Mutating a minibinder against RuvA

The target is the Holliday junction branch migration complex subunit RuvA from Gammaproteobacteria.

Target sequence: MIGRLRGIIIEKQPPLVLIEVGGVGYEVHMPMTCFYELPEAGQEAIVFTHFVVREDAQLLYGFNNKQERTLFKELIKTNGVGPKLALAILSGMSAQQFVNAVEREEVGALVKLPGIGKKNRERLIVEMKDRFKGLHGDSLYASRRSGAHVSCQPGDRRC

Starting minibinder: PSPRERRIERVIRVLRGNVRFWLENGFSADHIRDHIQEYLRHKFEKRGIRYRVRQRGDAVSARVDDRVYPLIQ

This is the structural model for those sequences.
């Protein structure tokens, strides 16, 4: 429903940012690895959002780009991973770090993340790797495949 | 207070909020220290503001210019 906000940062009270758009103040929950990229209060920001509606709450989660939002949405589909835990995961690792750990099956990279036991870390890796396979040519970090080619020497288009 | 000092204090205030979030979610002092370092680099490096993060056990502080700011006690 609410997918993107372009507005003025009024206040930062981590993990919350208050963004004003046309006189309306939106309280947006951001992972810390996204939050610290925000400009200072008084400046304009663009935030991609995921809107969660519950019987007792209406919550906006915010990200710097669509890829970070997509990862969050896939995380919360995982059994035992709700928005609060997903926010904590992406507050302890960037989205790119998390995707790398999953693709490389590096369970050890997740040890630093609180709230996830050993069994659940292993399960999370398996489930998320499977979900990443479902993200066709529009992978979370499509430049990931192209990035390998970018490291080639000048003049070699295949490298 | 000068404009530079006001900027430093705003950055530290937000950082303390970040630290509070990390502590409440069970992150270790070692992990939080790494995030503090990255945050201060992002906020201060291009502005030429000198800083150094110090850790003594589970206590973490930042020296910014000539002033020390406790972050985890």
């Amino acid at each position: 429903m609410i997918g993107r906000l372009r507005g003025i940062i009024i206040e930062k009270q981590p993990p919350l940012v208050l963004i004003e758009v046309g006189g309306v103040g939106y309280e947006v929950h951001m992972p810390m690895t996204c939050f610290y990229e925000l400009p200072e209060a008084g400046q304009e920001a663009i935030v991609f959002t995921h809107f969660v509606v519950r019987e007792d709450a209406q919550l906006l989660y915010g990200f710097n780009n669509k890829q970070e939002r997509t990862l969050f949405k896939e995380l919360i589909k995982t059994n035992g991973v709700g928005p609060k835990l997903a926010l904590a995961i992406l507050s302890g690792m960037s989205a790119q770090q998390f995707v790398n750990a999953v693709e490389r099956e590096e369970v050890g990279a997740l040890v630093k993340l609180p709230g996830i036991g050993k069994k659940n870390r292993e399960r999370l890796i398996v489930e998320m790797k499977d979900r990443f396979k479902g993200l066709h040519g529009d992978s979370l970090y499509a430049s990931r495949r192209s990035g390998a080619h970018v490291s080639c020497q000048p003049g070699d288009r295949r490298c | 207070p000068s404009p530079r000092e006001r900027r430093i204090e705003r950055v530290i205030r937000v950082l303390r909020g970040n630290v509070r979030f990390w502590l409440e979610n069970g992150f270790s002092a070692d992990h939080i220290r790494d995030h503090i370092q990255e945050y201060l680099r992002h906020k201060f490096e291009k502005r030429g503001i000198r800083y150094r993060v110090r850790q003594r056990g589970d206590a973490v502080s930042a020296r910014v210019d000539d002033r020390v700011y406790p972050l985890i006690q």

Every structure and binding outcome here is an in silico prediction, not a measurement.

Step 1. F27Y outperforms the starting design in silico and becomes the working design. In the loop between the binder's first two helices, F27 rests against target G92 and P114. Tyrosine keeps those contacts, reaches target L113 and hydrogen bonds to the backbone of A88 and G92. The added hydroxyl probably helps by anchoring a ring that already fits.

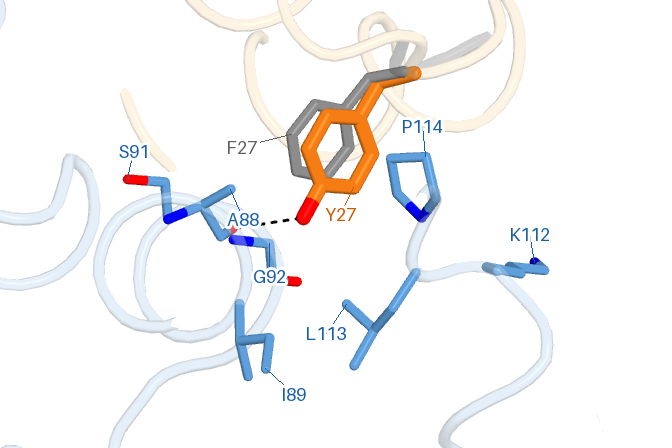
F27Y beside target A88, G92, L113 and P114, with the old side chain gray, the new one orange and target residues blue. Only one of the repeated predictions is pictured each time, with dashes for its possible hydrogen bonds; the text goes by what most predictions agree on, which may be fewer bonds.

Step 2. H35Y scores far below the working design and is dropped. H35, in binder helix 2, lies against target G92. Glycine lets a neighbor approach the backbone closely, so the longer tyrosine may not fit. The variant cannot be placed on the target with confidence, which leaves that explanation tentative.

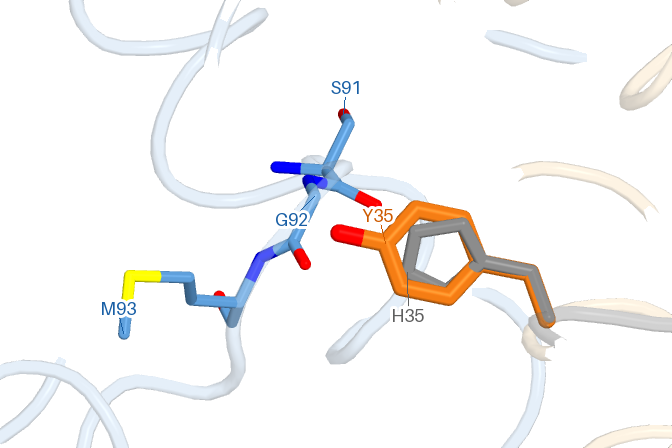
H35Y, laid onto the earlier design's pose, near target S91, G92 and M93.

Step 3. Y39F is strongly disfavored by the calculation, so tyrosine stays. Y39 sits in helix 2 against target Y36, and the mutation removes only its hydroxyl. No reliable complex emerges for the variant, and the original ring contact does not explain why so small a change costs so much.

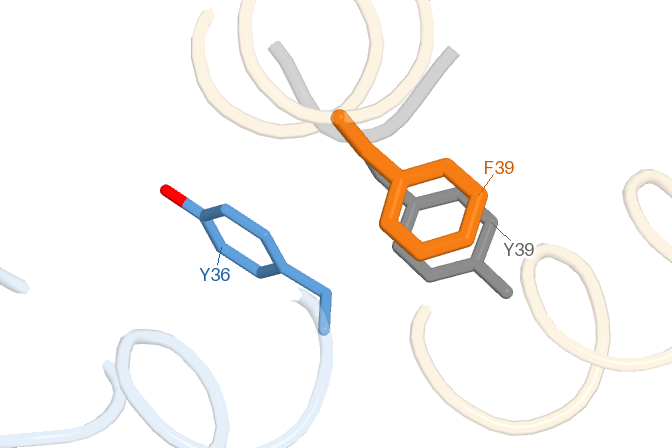
Y39F next to target Y36.

Step 4. With K43D, predicted affinity is much lower, and the mutation is discarded. K43 in helix 2 lies near the positive target K12, so reversing its charge could look attractive. But the lysine also touches target Y36 and hydrogen bonds to the backbone of Y36 and L38. Short, acidic aspartate probably cannot replace those bonds, though its modelled position is unreliable.

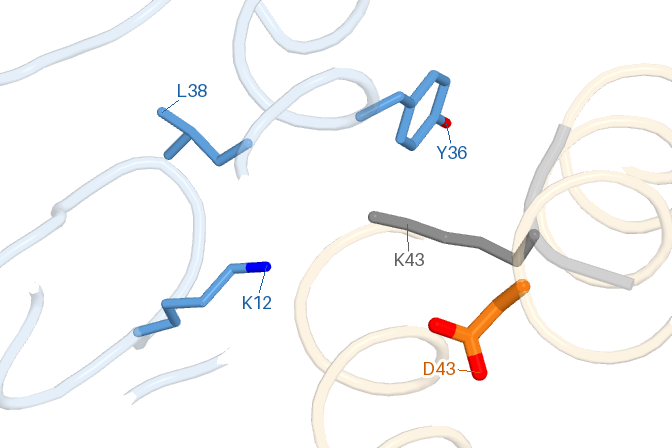
K43D with target K12, Y36 and L38.

Step 5. G17A comes out far behind in the prediction and is not kept. G17 in helix 1 only grazes target P14. Alanine usually stabilizes a helix better than glycine, but here even a methyl group may crowd the approach to the proline. The binding mode becomes too uncertain to confirm a clash.

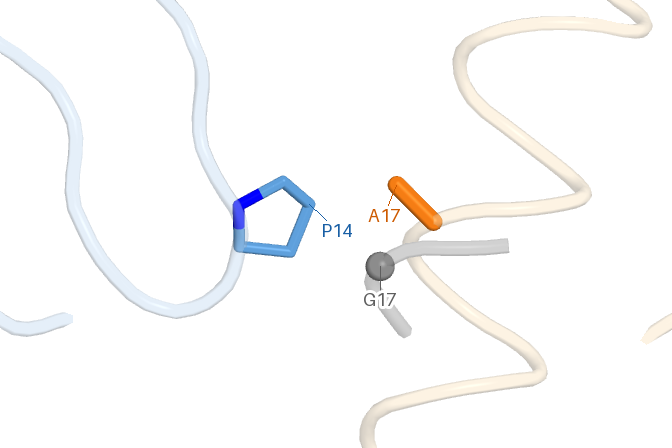
G17A opposite target P14.

Step 6. H31F underperforms in silico, so histidine remains. H31 in helix 2 leans on target K112. Phenylalanine is larger and lacks histidine's polar nitrogens, which may make it a poorer neighbor for a lysine. Again, there is no trustworthy arrangement of the complex to check this against.

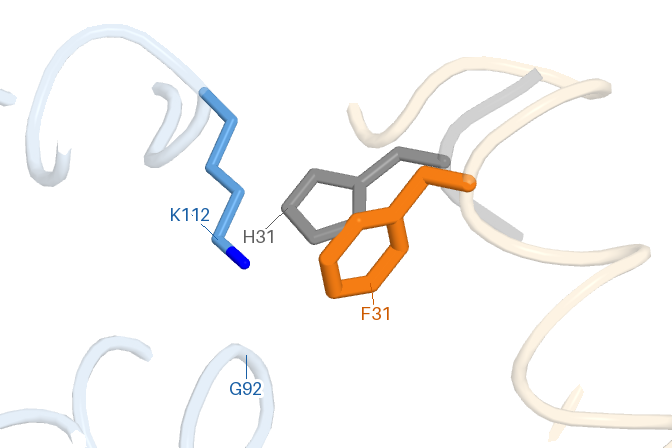
H31F near target G92 and K112.

Step 7. R7H leaves predicted affinity about the same, and the working design keeps arginine. R7 in helix 1 forms a salt bridge with target E40, which histidine hardly reaches. Binder R10 also loses its bridge to E40, while binder K43 gains one. That exchange may explain the even result, since E40 still has a positive partner.

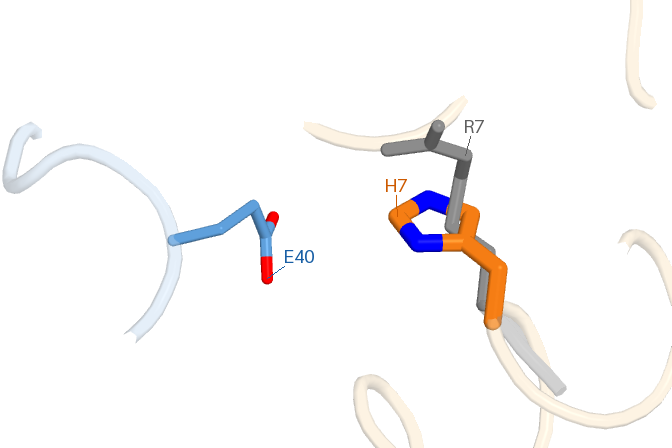
R7H facing target E40.

Step 8. N18A scores far above the working design and takes its place. Both side chains at this helix 1 position touch target P14 and M32. Alanine likely suits that nonpolar patch because it buries no polar amide, takes less room and favors a helix. Binder W22 now packs against target S91, and binder Y39 and K43 reach target F35, suggesting a closer fit despite the loss of the R10 salt bridge.

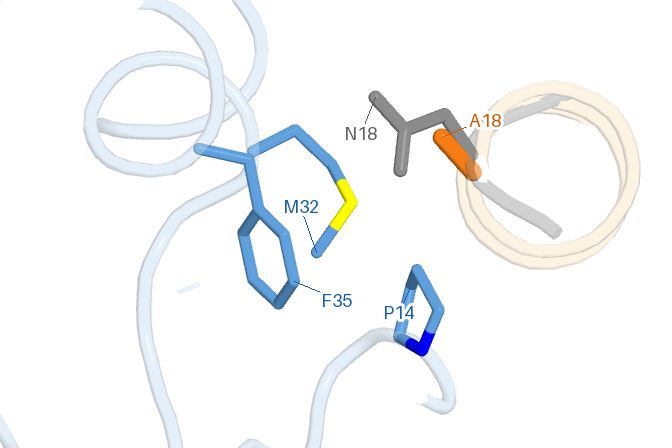
N18A among target P14, M32 and F35.

Step 9. The calculation disfavors W22L, and it is set aside. W22 in helix 1 covers target M32 and S91 and hydrogen bonds to the S91 backbone. Leucine touches both but cannot make that bond. Binder F21 also loses target A88 and S91, and binder Y39 loses F35, so the large indole may help seat the surrounding side chains.

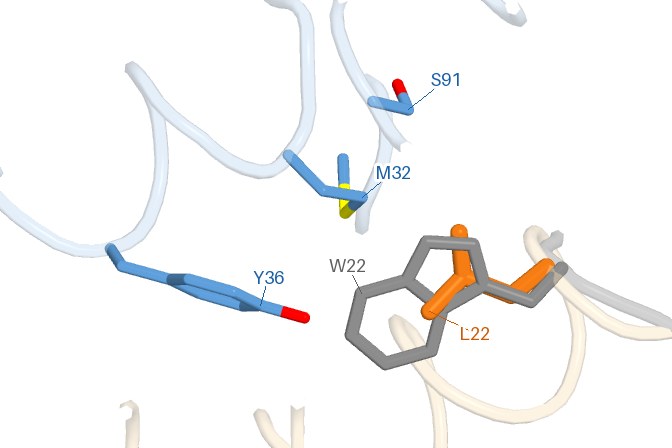
W22L with target M32, Y36 and S91.

Step 10. Y27V underperforms by a wide margin in silico, so the loop keeps its tyrosine. Valine retains only target P114, giving up the packing on G92 and L113 and the backbone bonds to A88 and G92. Binder H35 and K43 also lose hydrogen bonds, to target Y36 and F35 respectively. Valine appears too short to span this site.

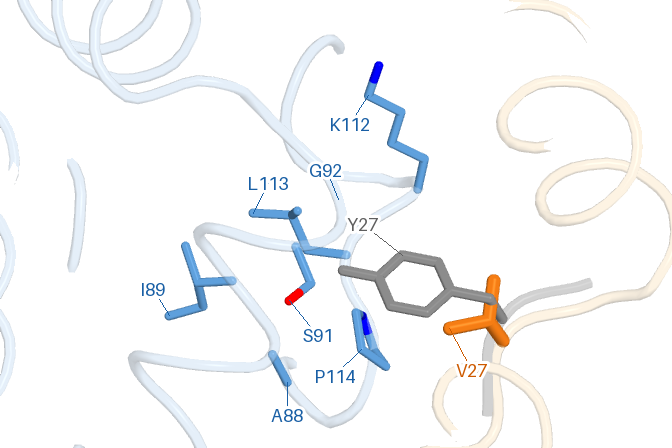
Y27V beside target A88, G92, L113 and P114.

Step 11. V14F comes out behind in the prediction and is dropped. V14 in helix 1 touches target K12 and P14, whereas phenylalanine trades K12 for F35. Binder R10 regains its salt bridge and binder H42 bonds to the target Y36 backbone, but binder A18, W22 and Y39 each lose some packing. The ring may be wedging the central interface apart.

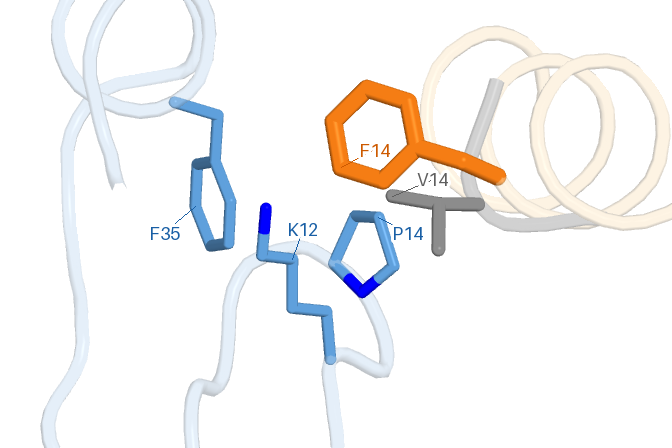
V14F among target K12, P14 and F35.

Step 12. F21Q scores about level with the working design and is not adopted. F21 in helix 1 spreads across target P15, M32, L87, A88 and S91. Glutamine holds on to P15 and M32 and adds P14, while binder W22 picks up target Y36. These gains may offset the losses. Despite its broad footprint, the ring seems replaceable.

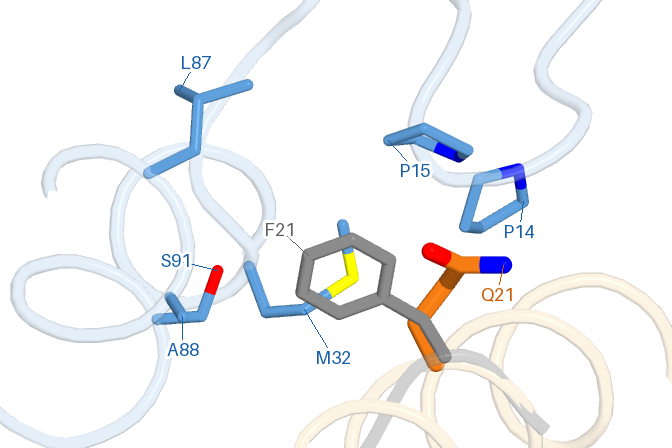
F21Q with target P14, P15, M32, L87, A88 and S91.

Step 13. K43P is heavily disfavored by the calculation, and lysine stays. In the working design, K43 bonds to the backbone of target F35, Y36 and L38 and pairs with E40. Proline merely brushes Y36 and may also distort helix 2. Binder A18, F21 and W22 lose packing too. Together with K43D, this suggests that a long hydrogen bond donor is worth the nearby like charge of target K12.

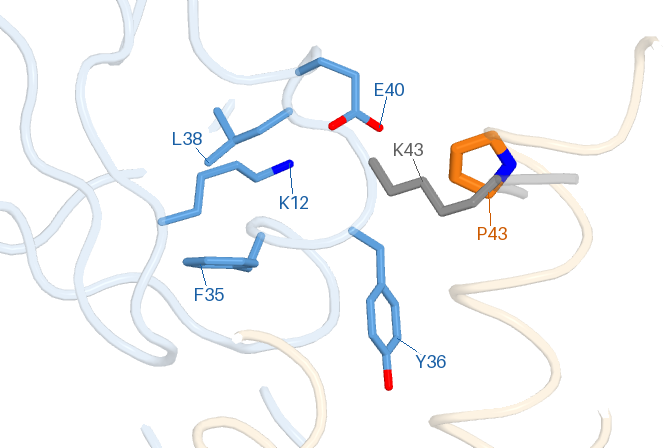
K43P near target K12, F35, Y36, L38 and E40.

Step 14. Predicted affinity is much lower with W22Q, which is discarded. Glutamine keeps tryptophan's contacts with target M32 and S91, including the backbone hydrogen bond, and binder H31 gains a bond to target G92. However, binder F21 slips off target A88 and S91, and binder K43 loses its bond to F35. Since leucine also falls short, this position probably needs the indole's broad surface, beyond a donor or nonpolar character alone.

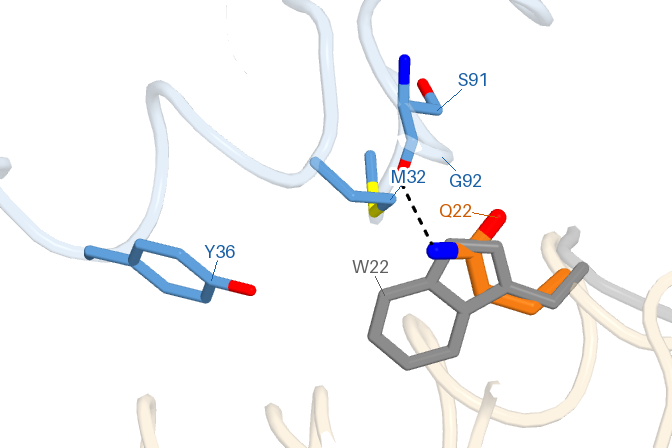
W22Q with target M32, Y36, S91 and G92.

Step 15. Y27L scores below the working design, so Y27 is retained. Like valine, leucine touches only target P114 and makes no backbone bonds. Binder H31 now packs against target G92 and bonds to its backbone, which may be why the loss is milder than with valine. Neither aliphatic residue matches the reach of tyrosine.

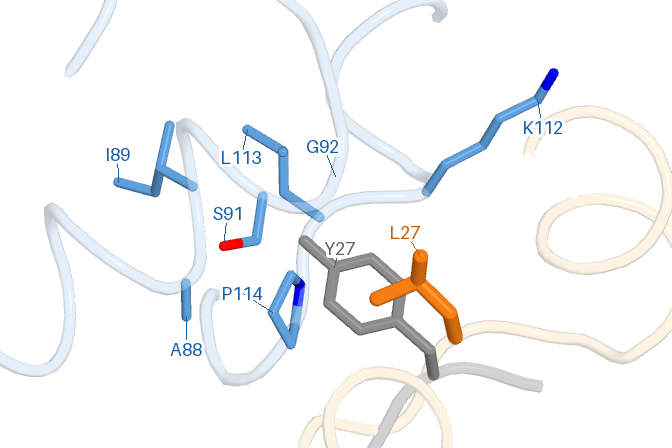
Y27L beside target A88, G92, L113 and P114.

Step 16. H42V underperforms in silico and is left out. Histidine and valine both touch target Y36 from helix 2, but with valine the neighboring binder K43 loses its bond to the target F35 backbone. A flat ring may suit Y36 better, and valine's branching is unfavorable in helices, though the contacts do not settle the cause.

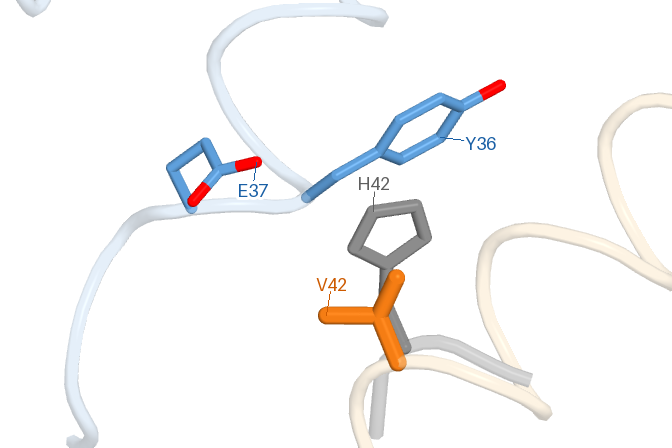
H42V next to target Y36 and E37.

Step 17. A18F falls far behind in the prediction, and alanine stays. Phenylalanine adds target F35 and Y36 to the existing contacts with P14 and M32. Yet the contacts that binder W22, Y39 and K43 gained with N18A all disappear. With alanine ahead of both asparagine and phenylalanine, small size seems to matter more here than touching extra residues.

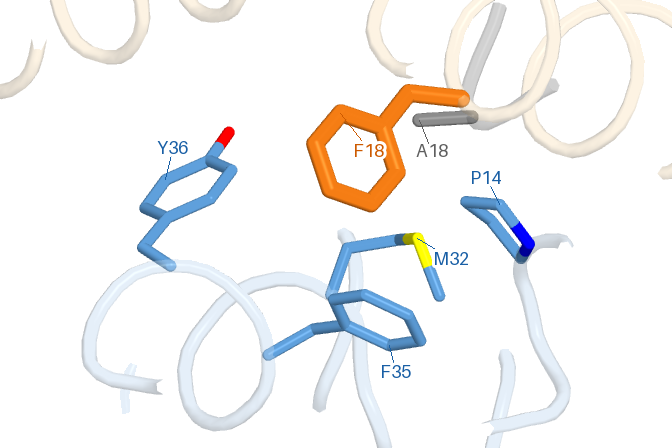
A18F among target P14, M32, F35 and Y36.

Step 18. H42R gives lower predicted affinity and is not carried forward. Arginine still lies on target Y36 but forms no salt bridge with the adjacent E37. Binder W22 gains Y36 while losing S91, and binder F21 and Y39 lose target A88 and F35 respectively. As with valine, merely touching Y36 seems insufficient, and histidine's compact ring may seat the helix better.

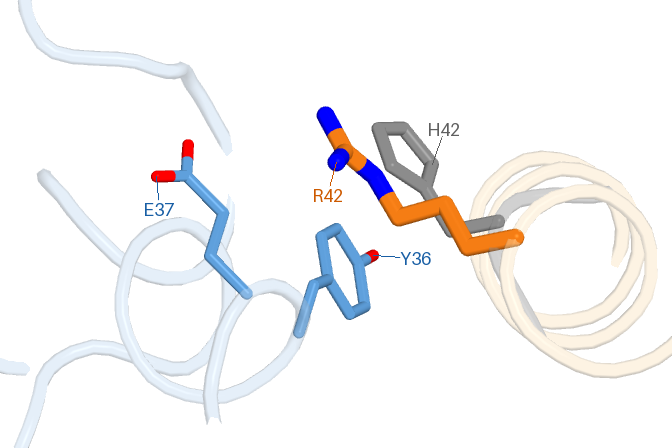
H42R next to target Y36 and E37.

Step 19. Y39W comes out ahead in the prediction and becomes the working design. Tryptophan keeps target Y36 and exchanges F35 for M32. Binder R7 and R10 both gain salt bridges to target E40, and binder E38 hydrogen bonds to Y36, while binder H35 and K43 lose their bonds to Y36 and F35 respectively. Given the Y39F result, this position may prefer an aromatic ring with a polar group, though no direct hydrogen bond supports that idea.

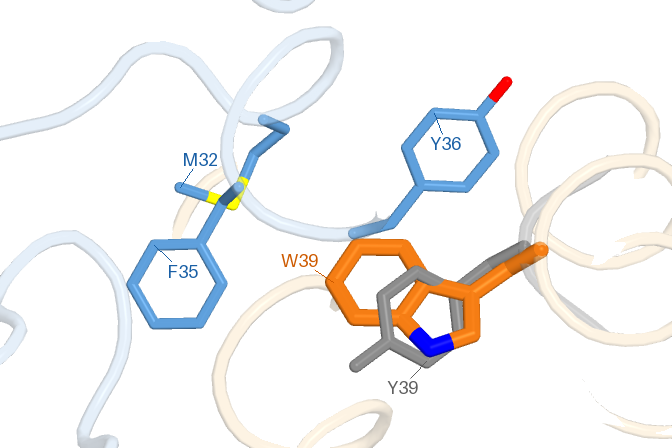
Y39W with target M32, F35 and Y36.

The best design overall carries F27Y, N18A and Y39W. It scores far above the starting design, and its interface is predicted with confidence.

Final sequence: PSPRERRIERVIRVLRGAVRFWLENGYSADHIRDHIQEWLRHKFEKRGIRYRVRQRGDAVSARVDDRVYPLIQ

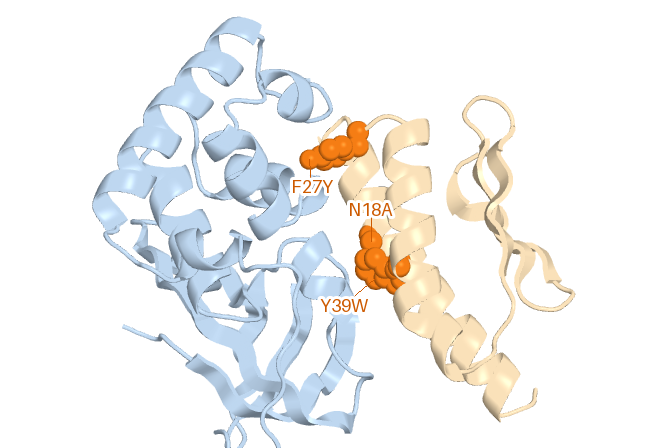
The whole final complex, with the target pale blue, the binder pale orange and the side chains that differ from the start as orange spheres.

For this target, the predictions favor small side chains where binder helix 1 passes target P14 and M32: glycine at 17, alanine at 18 and valine at 14. Every enlargement tried at these positions lowers predicted affinity, even when it adds contacts.

Around those small residues, the predictions favor large aromatics with polar groups. Binder W22 covers target M32 and S91, Y27 spans the site formed by A88, G92, L113 and P114, and W39 lies across M32 and Y36. W22 and Y27 also hydrogen bond to the target backbone. Aliphatic replacements at 22 and 27, glutamine at 22 and phenylalanine at 39 are all disfavored.

Along binder helix 2, the predictions favor keeping histidine at 31, 35 and 42, by target K112, G92 and Y36 respectively, and lysine at 43 for its backbone bonds near Y36 and L38. Larger rings at 31 and 35, valine or arginine at 42, and aspartate or proline at 43 are best avoided. Binder positions 7 and 21 look more forgiving, although each is tested with just one substitution.